The target is a Phage-Barnase-EndoU-ColicinE5/D-RelE like nuclease 2 domain-containing protein from Saganbacteria, possibly just one domain of it: MVKHYKTVFGEKIYLTDDNWRHVVERHPEVETYLSKIEEVLKLPDFVKLSRRDSSVHLYYKFYHEVYKGKYILVVVNNSKKYISTIFITDKIKLGETIWIKK

The starting binder is a nanobody (VHH): QVQLQESGGGLEQPGGSLRLSCATSGVIGDINDMGWYRQAPGKQRELVATFDVADFIKYADFVEGRFTISRDNAKNTVYLQMNGLRPEDTAVYYCHAFIFPDSSGRFRDYWGQGTQVTVSS

Structure prediction before any mutation:
Amino acid sequence: MVKHYKTVFGEKIYLTDDNWRHVVERHPEVETYLSKIEEVLKLPDFVKLSRRDSSVHLYYKFYHEVYKGKYILVVVNNSKKYISTIFITDKIKLGETIWIKK
Amino acid sequence: QVQLQESGGGLEQPGGSLRLSCATSGVIGDINDMGWYRQAPGKQRELVATFDVADFIKYADFVEGRFTISRDNAKNTVYLQMNGLRPEDTAVYYCHAFIFPDSSGRFRDYWGQGTQVTVSS
């Protein structure tokens, strides 16, 4: 199955079953937050560009209930419109901020 | 097309060190993540260390600060520095990459052939 999401920029981004399986294998803690992906993409706190590849967008949203307060980060390849990975972090990468919640 | 070749394995004593290398070639397009897995006789292959496209690094709990993953982009090489080796670290160590090829439209796993690490008891 392939899931589709719309971002705060109006872009349509997809998540394949192959990549979801891979994400969960690498980040088992993410499995219970599949339902949060839509919200992180549509209503992020901020979005950054990857310093290595400006086609890679990093969507951050903070959740008080996630491990007593952490970000869910959704990493998007914006040129090919797919979710690269998802994980929970308290670390924010340096990089150009291309969108921020007002 | 994509080729991963490990080296640096061998026989070591407990407490010793080894540095594994993974030379990469033929990578065009998007590396989603890369890292190291290991497989001991009679066990399933397990994650050791990875980094992703956003440069976040993850280590398995059993690493306990003893191993360090790194890369040298100029040499297209990924490393695993293994310190404080223990007999339970004995395994074949595999380099792994998860890549989205341009032409196929699918994610693909790529594995090296593995390098044997043996730590005497």

The site combines a helical stretch of the target, bearing Asn19, His22, Glu25 and Arg26, with strands bearing Val56, Leu58, Leu73, Val75, Tyr82, Ser84 and Phe87. Target loops add His27, Arg52, Lys80 and Lys93. Numbering runs sequentially along each chain, without an antibody scheme.

All structures and effects on binding described here come from computation, not experiment. Each mutant is compared with the parent sequence, meaning the best design up to that point.

## Mutant 1: positions 52 and 102

Changing aspartate 52 to phenylalanine in CDR2 and aspartate 102 to tyrosine in CDR3 is predicted to be neutral for binding. Asp52 only grazes target Thr85 and Phe87, whereas the new ring lies against target Arg26, His27 and Phe87. Tyr102 reaches target Lys80 from a previously idle position, and binder His96 gains a hydrogen bond to target Arg26. The extra contact brings no net benefit, so the parent stays.

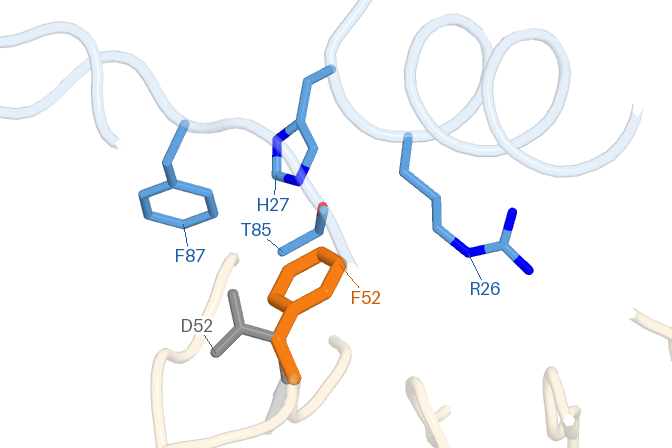
Aspartate 52 to phenylalanine beside target Arg26, His27, Thr85 and Phe87, with the old side chain gray, the new one orange and target residues blue. These views use one predicted model apiece and draw its polar contacts as dashes; the text counts only contacts that most of the models share.

## Mutant 2: position 52

Aspartate 52 to asparagine seems, in the model, to help binding. The amide brushes target Thr85 and Phe87 as lightly as the acid did, but nearby binder Ala54 now meets target Leu58, and binder Phe56 meets target Thr89. Shedding a charge while keeping the shape may let CDR2 settle against this largely nonpolar surface. Charge is probably not the whole story, since the mutant with phenylalanine here gained nothing. Asn52 is carried forward.

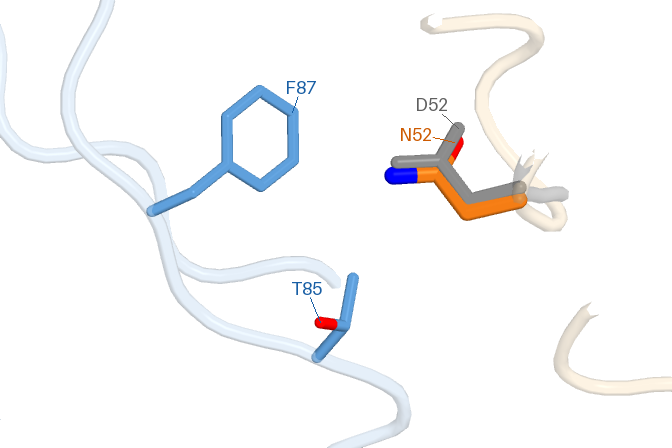
Aspartate 52 to asparagine, with target Thr85 and Phe87.

## Mutant 3: position 56

After phenylalanine 56 to tryptophan in CDR2, predicted affinity turns out lower. Phe56 rests among target Leu73, Phe87, Thr89 and Lys93. The indole keeps these partners and adds target Lys91, but binder Ala54 loses target Leu58. The larger ring may be nudging the loop out of its seat, and Phe56 is retained.

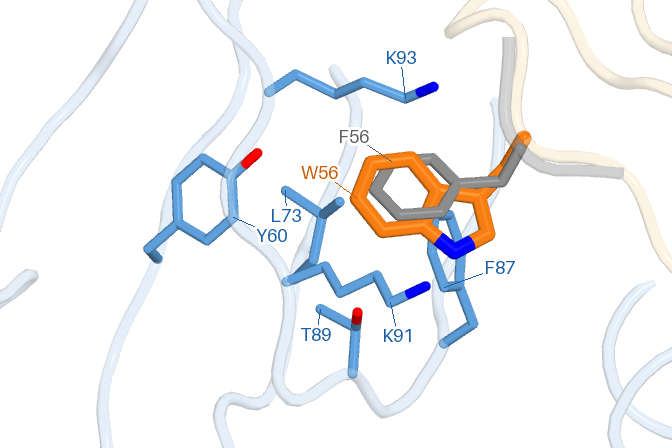
Phenylalanine 56 to tryptophan, with target Tyr60, Leu73, Phe87, Thr89, Lys91 and Lys93.

## Mutant 4: position 98

Phenylalanine 98 to tyrosine in CDR3 gives a binder computed to be equivalent. Either ring leans on target His22, and the hydroxyl finds no partner here. Binder Asp33 loses its packing against that histidine, at no evident cost. The parent is unchanged.

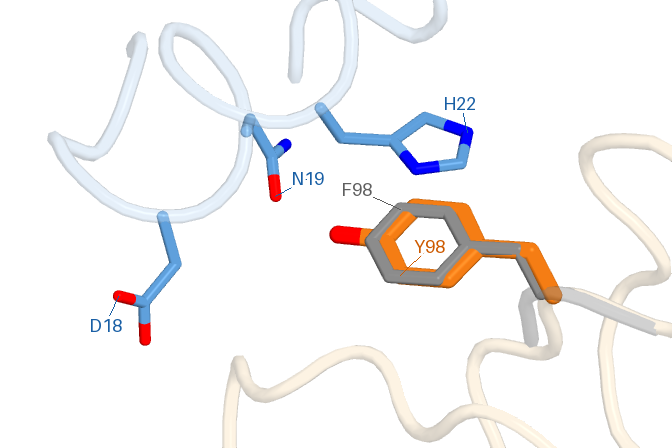
Phenylalanine 98 to tyrosine, with target Asp18, Asn19 and His22.

## Mutant 5: position 50

With threonine 50 to tyrosine in CDR2, modelled binding is on par with the parent's. In the parent, Thr50 makes only glancing contact with target Arg26. Tyrosine lies against that arginine and hydrogen-bonds to target His27. These plausible interactions may only repay the cost of accommodating a large polar ring, and the substitution is not kept.

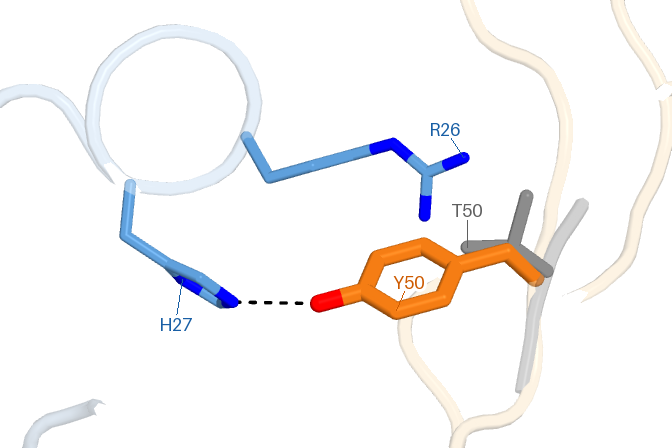
Threonine 50 to tyrosine, with target Arg26 and His27.

## Mutant 6: position 56

The binder is changed from phenylalanine 56 to histidine, and the expected result is impaired binding. The imidazole holds on to target Phe87 but lets go of target Leu73, Thr89 and Lys93, while binder Ala54 trades target Leu58 for Phe87. A smaller, more polar ring apparently covers this patch poorly. With tryptophan also worse, phenylalanine looks well matched in size and hydrophobicity, and it stays.

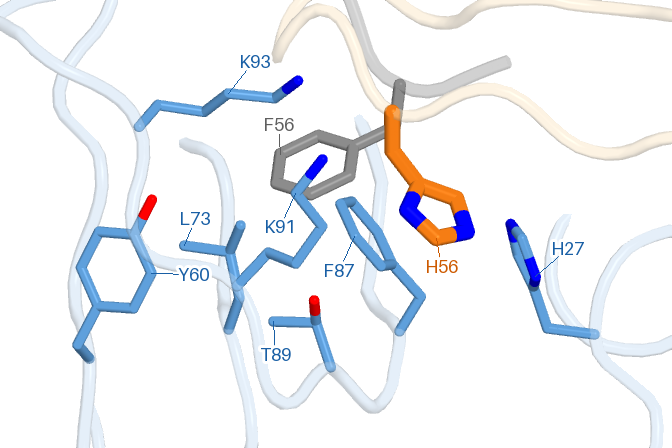
Phenylalanine 56 to histidine, with target His27, Tyr60, Leu73, Phe87, Thr89, Lys91 and Lys93.

## Mutant 7: positions 50, 58, 98 and 109

This mutant combines threonine 50 to isoleucine and lysine 58 to tryptophan in CDR2 with phenylalanine 98 to tyrosine and aspartate 109 to lysine in CDR3. The predicted effect is favorable for binding.

Ile50 makes firmer contact with target Arg26. Trp58 gives up the lysine's hydrogen bond to the backbone of that arginine and instead lies against target His27 and Phe87. Lys109 forms a salt bridge with target Glu25, where the aspartate had no lasting contact. Tyr98 stays on target His22, and binder Asp33 again loses its packing there.

Aromatic packing and the complementary charge are reasonable sources of the gain, but no substitution can be credited individually, and Tyr98 alone was neutral. All four enter the parent sequence.

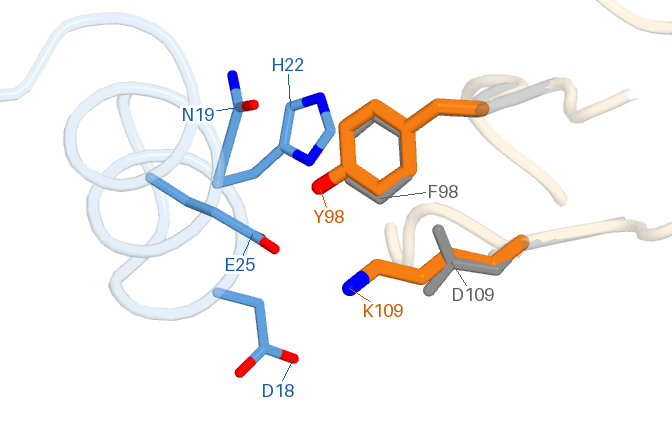
Phenylalanine 98 to tyrosine and aspartate 109 to lysine, with target Asp18, Asn19, His22 and Glu25.

## Mutant 8: position 52

Asparagine 52 to glycine appears to hurt predicted binding badly. The light contact with target Thr85 and Phe87 disappears, and the disturbance spreads. Binder Ala54 loses target Val75, which binder Val53 picks up; binder Phe56 loses target Thr89; and binder Asp30 loses its hydrogen bond to target Asn77. Asn52 may therefore matter chiefly for the shape of CDR2, which flexible glycine would hold poorly. The asparagine stays.

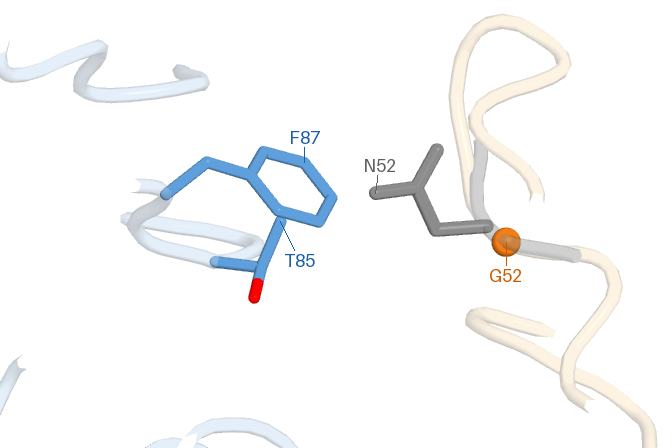
Asparagine 52 to glycine, with target Thr85 and Phe87.

## Mutant 9: positions 33 and 56

Following aspartate 33 to histidine in CDR1 and phenylalanine 56 to leucine, computed affinity is far lower. The complex cannot be modelled reliably, so the new contacts are unknown. In the parent, Asp33 hydrogen-bonds to target His22 and forms a salt bridge with target Arg26, while Phe56 covers the patch around target Leu73 and Phe87. Losing the charge, the ring or both could be responsible, and neither substitution is kept.

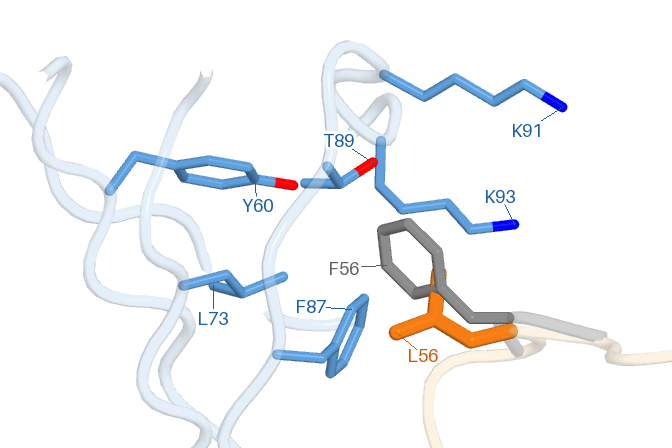
Phenylalanine 56 to leucine, laid onto the parent's pose, with target Tyr60, Leu73, Phe87, Thr89, Lys91 and Lys93.

## Mutant 10: positions 33, 52, 98 and 101

Aspartate 33 to glutamate, asparagine 52 to isoleucine, tyrosine 98 to phenylalanine and proline 101 to isoleucine together give a binder predicted to be severely impaired.

Glu33 preserves the bonds to target His22 and Arg26, and Phe98 still leans on that histidine. Ile52 skims target Arg26, His27, Thr85 and Phe87, while CDR3 position 101 remains out of contact. Elsewhere in CDR3, Phe100 gains target Asn19 and Ser84, and the Ser103 backbone bonds to target Tyr14. CDR2 fares worse: Ile50, Ala54 and Phe56 lose target Arg26, Val75 and Thr89, respectively.

The last two losses also accompanied Gly52, which casts suspicion on Ile52 without isolating it. The parent stands.

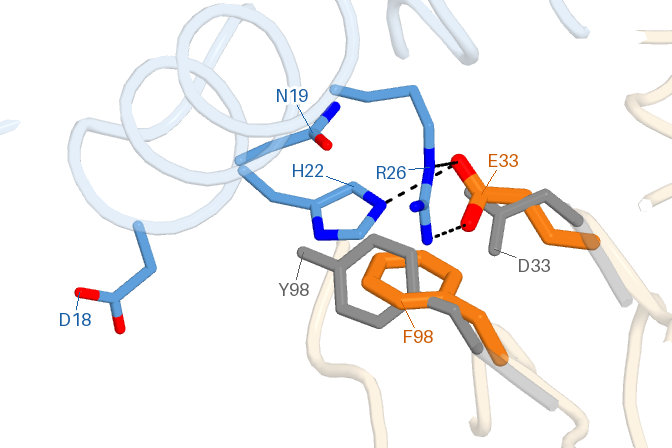
Aspartate 33 to glutamate and tyrosine 98 to phenylalanine, with target Asp18, Asn19, His22 and Arg26.

## Mutant 11: position 54

With alanine 54 to phenylalanine in CDR2, binding is expected to be much weaker than the parent's. The alanine methyl sits against target Leu58 and Val75, and the mutant yields no trustworthy placement on the target. Most likely the spot is hydrophobic but too tight for a ring. Ala54 stays.

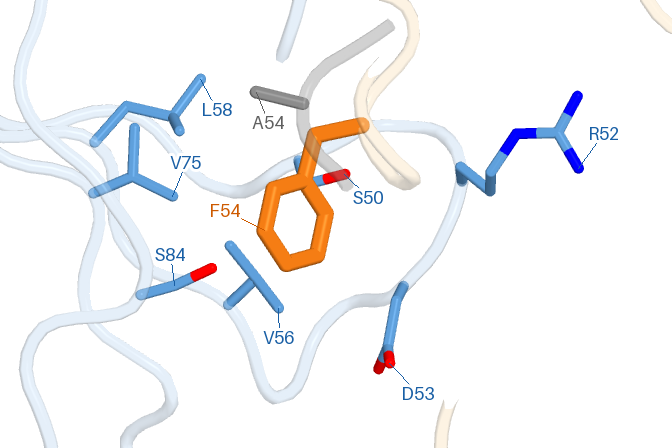
Alanine 54 to phenylalanine, with target Ser50, Arg52, Asp53, Val56, Leu58, Val75 and Ser84.

## Mutant 12: positions 98 and 100

The binder takes tyrosine 98 to phenylalanine and phenylalanine 100 to tyrosine, with no net effect on modelled binding. Position 98 keeps target His22. Tyr100 retains the phenylalanine's contact with target Tyr82, adds target Asn19 and hydrogen-bonds to target Thr16. Meanwhile binder Phe107 shifts from target Tyr82 to His22. The CDR3 aromatics seem to redistribute their contacts without improving the fit, so the parent is retained.

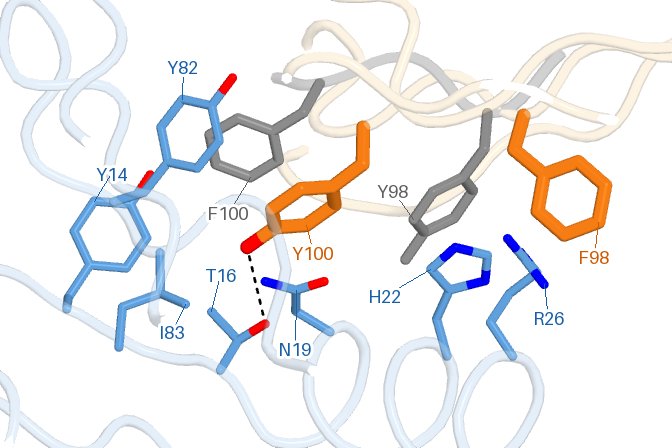
Phenylalanine 100 to tyrosine and tyrosine 98 to phenylalanine, with target Tyr14, Thr16, Asn19, His22, Arg26, Tyr82 and Ile83.

## Mutant 13: positions 32 and 106

Asparagine 32 to leucine in CDR1, paired with arginine 106 to lysine in CDR3, is computed to be favorable for binding. Asn32 touches target Ser84 and hydrogen-bonds to its backbone. Leucine forfeits the bond but lies against both target Ser84 and Tyr82. Arg106 only brushes target Asp18, and the lysine makes no persistent contact. Nonpolar packing against the tyrosine is the more visible explanation, though the substitutions are not tested apart. Both are carried forward.

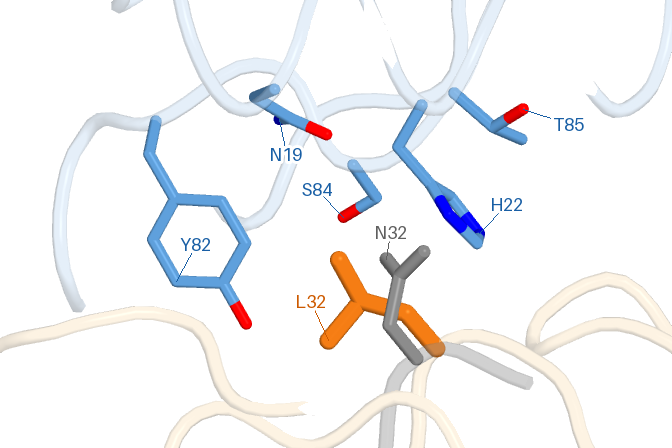
Asparagine 32 to leucine, with target Asn19, His22, Tyr82, Ser84 and Thr85.

## Mutant 14: position 57

Isoleucine 57 to threonine seems not to matter for predicted binding. Although it lies between the binder's Phe56 and Trp58, this CDR2 position engages the target with neither side chain, which probably explains its indifference. Ile57 remains.

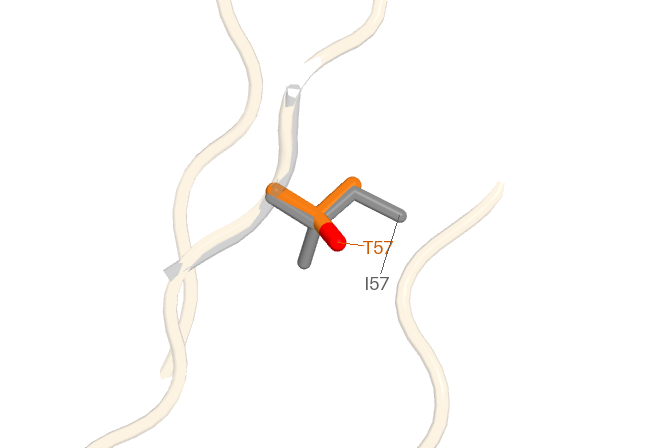
Isoleucine 57 to threonine, with no target residue near enough to draw.

## Mutant 15: position 101

After proline 101 to serine, computed affinity comes out higher. Neither residue has a stable contact with the target. The only changes are at binder Asp30, which gains packing against target Tyr82 and loses its hydrogen bond to target Asn77. Releasing the proline's backbone constraint might help CDR3 settle, but the contacts do not really explain the gain. Ser101 joins the parent sequence.

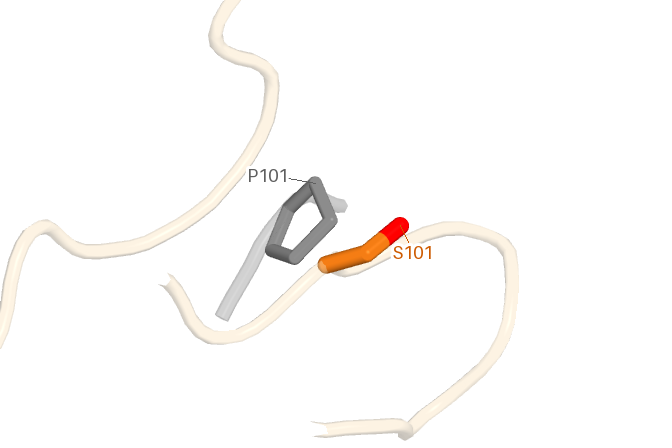
Proline 101 to serine, with no target residue within drawing range.

## Mutant 16: position 50

Isoleucine 50 to glutamine yields an equivalent binder by prediction. Nonpolar contact with target Arg26 is exchanged for a hydrogen bond to it. Arginine offers both an aliphatic stem and a polar tip, which may be why this position accepts such different side chains. Ile50 is kept.

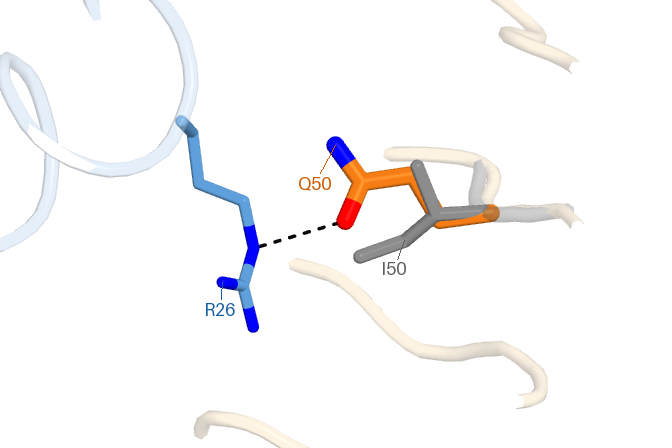
Isoleucine 50 to glutamine, with target Arg26.

## Mutant 17: position 98

With tyrosine 98 to phenylalanine, expected binding is level with the parent's. In this parent, Tyr98 lies against target Asn19 and His22 and hydrogen-bonds to the asparagine. Phenylalanine keeps the packing without the bond, and binder Lys109 loses its contact with target His22. As before, the hydroxyl seems dispensable. The parent keeps Tyr98.

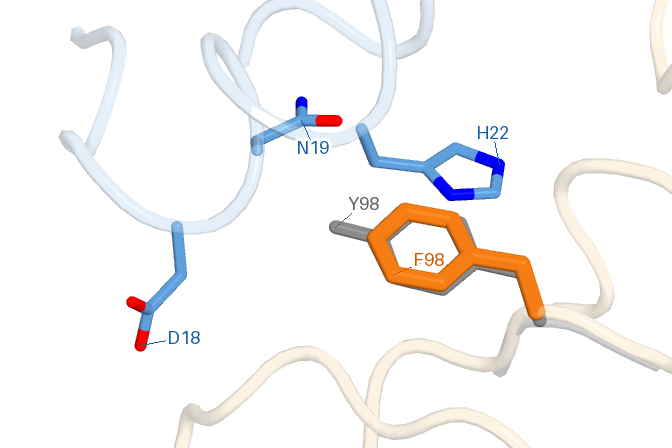
Tyrosine 98 to phenylalanine, with target Asp18, Asn19 and His22.

## Mutant 18: positions 33, 52, 96 and 100

The substitutions are aspartate 33 to tryptophan, asparagine 52 to isoleucine, histidine 96 to tyrosine and phenylalanine 100 to tryptophan, and the predicted consequence is major impairment. No dependable model of the complex emerges. In the parent, Asp33 and CDR3's His96 both bond to target Arg26, Asn52 sits by target Thr85 and Phe87, and Phe100 lies against target Lys80 and Tyr82. Added bulk and the loss of the arginine's partners are plausible causes, but blame cannot be apportioned. None is adopted.

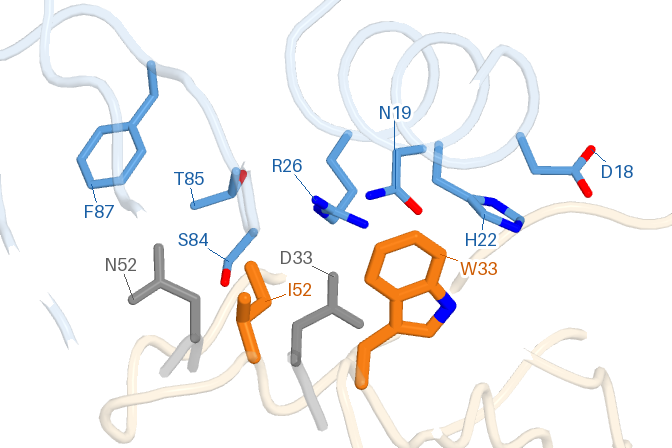
Aspartate 33 to tryptophan and asparagine 52 to isoleucine, with target Asp18, Asn19, His22, Arg26, Ser84, Thr85 and Phe87.

## The resulting design

The best design overall is mutant 15: QVQLQESGGGLEQPGGSLRLSCATSGVIGDILDMGWYRQAPGKQRELVAIFNVADFIWYADFVEGRFTISRDNAKNTVYLQMNGLRPEDTAVYYCHAYIFSDSSGKFRKYWGQGTQVTVSS

It differs from the start by Leu32, Ile50, Asn52, Trp58, Tyr98, Ser101, Lys106 and Lys109. Its predicted binding is far better than the starting nanobody's, and its interface is modelled with confidence.

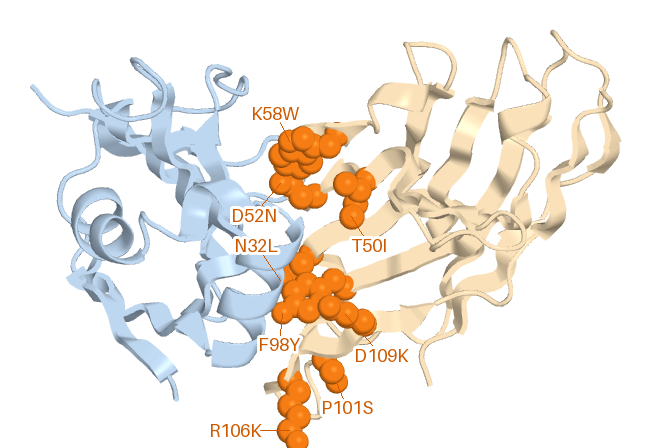
The whole final complex, with the target pale blue, the binder pale orange and side chains that differ from the start as orange spheres.

## What the target wants

On the target's strands, the predictions favor a closely fitted CDR2: small Ala54 against target Leu58 and Val75, Phe56 against target Leu73 and Phe87, and Asn52 apparently supporting the loop. Trp58 beside target His27 and Phe87, and Leu32 beside target Tyr82, extend the nonpolar contact, though each arrived with other substitutions.

Around this, the favored design complements the target's charges. Binder Asp33 pairs with target Arg26, Asp55 with target Arg52, Asp30 and Asp102 with target Lys80, and Lys109 with target Glu25. CDR3 supplies aromatic rings at 98, 100 and 107 for target Asn19, His22 and Tyr82. Phenylalanine or tyrosine serves at 98, serine is preferred to proline at 101, and positions 50 and 57 tolerate the alternatives tried.

The predictions argue against a bulky ring at binder position 54, glycine at 52, and tryptophan or histidine at 56. Replacing Asp33 also looks risky, although it was only tried alongside other changes. Extra contacts alone often bring no predicted gain here, and preserving the seating of CDR2 appears to matter more.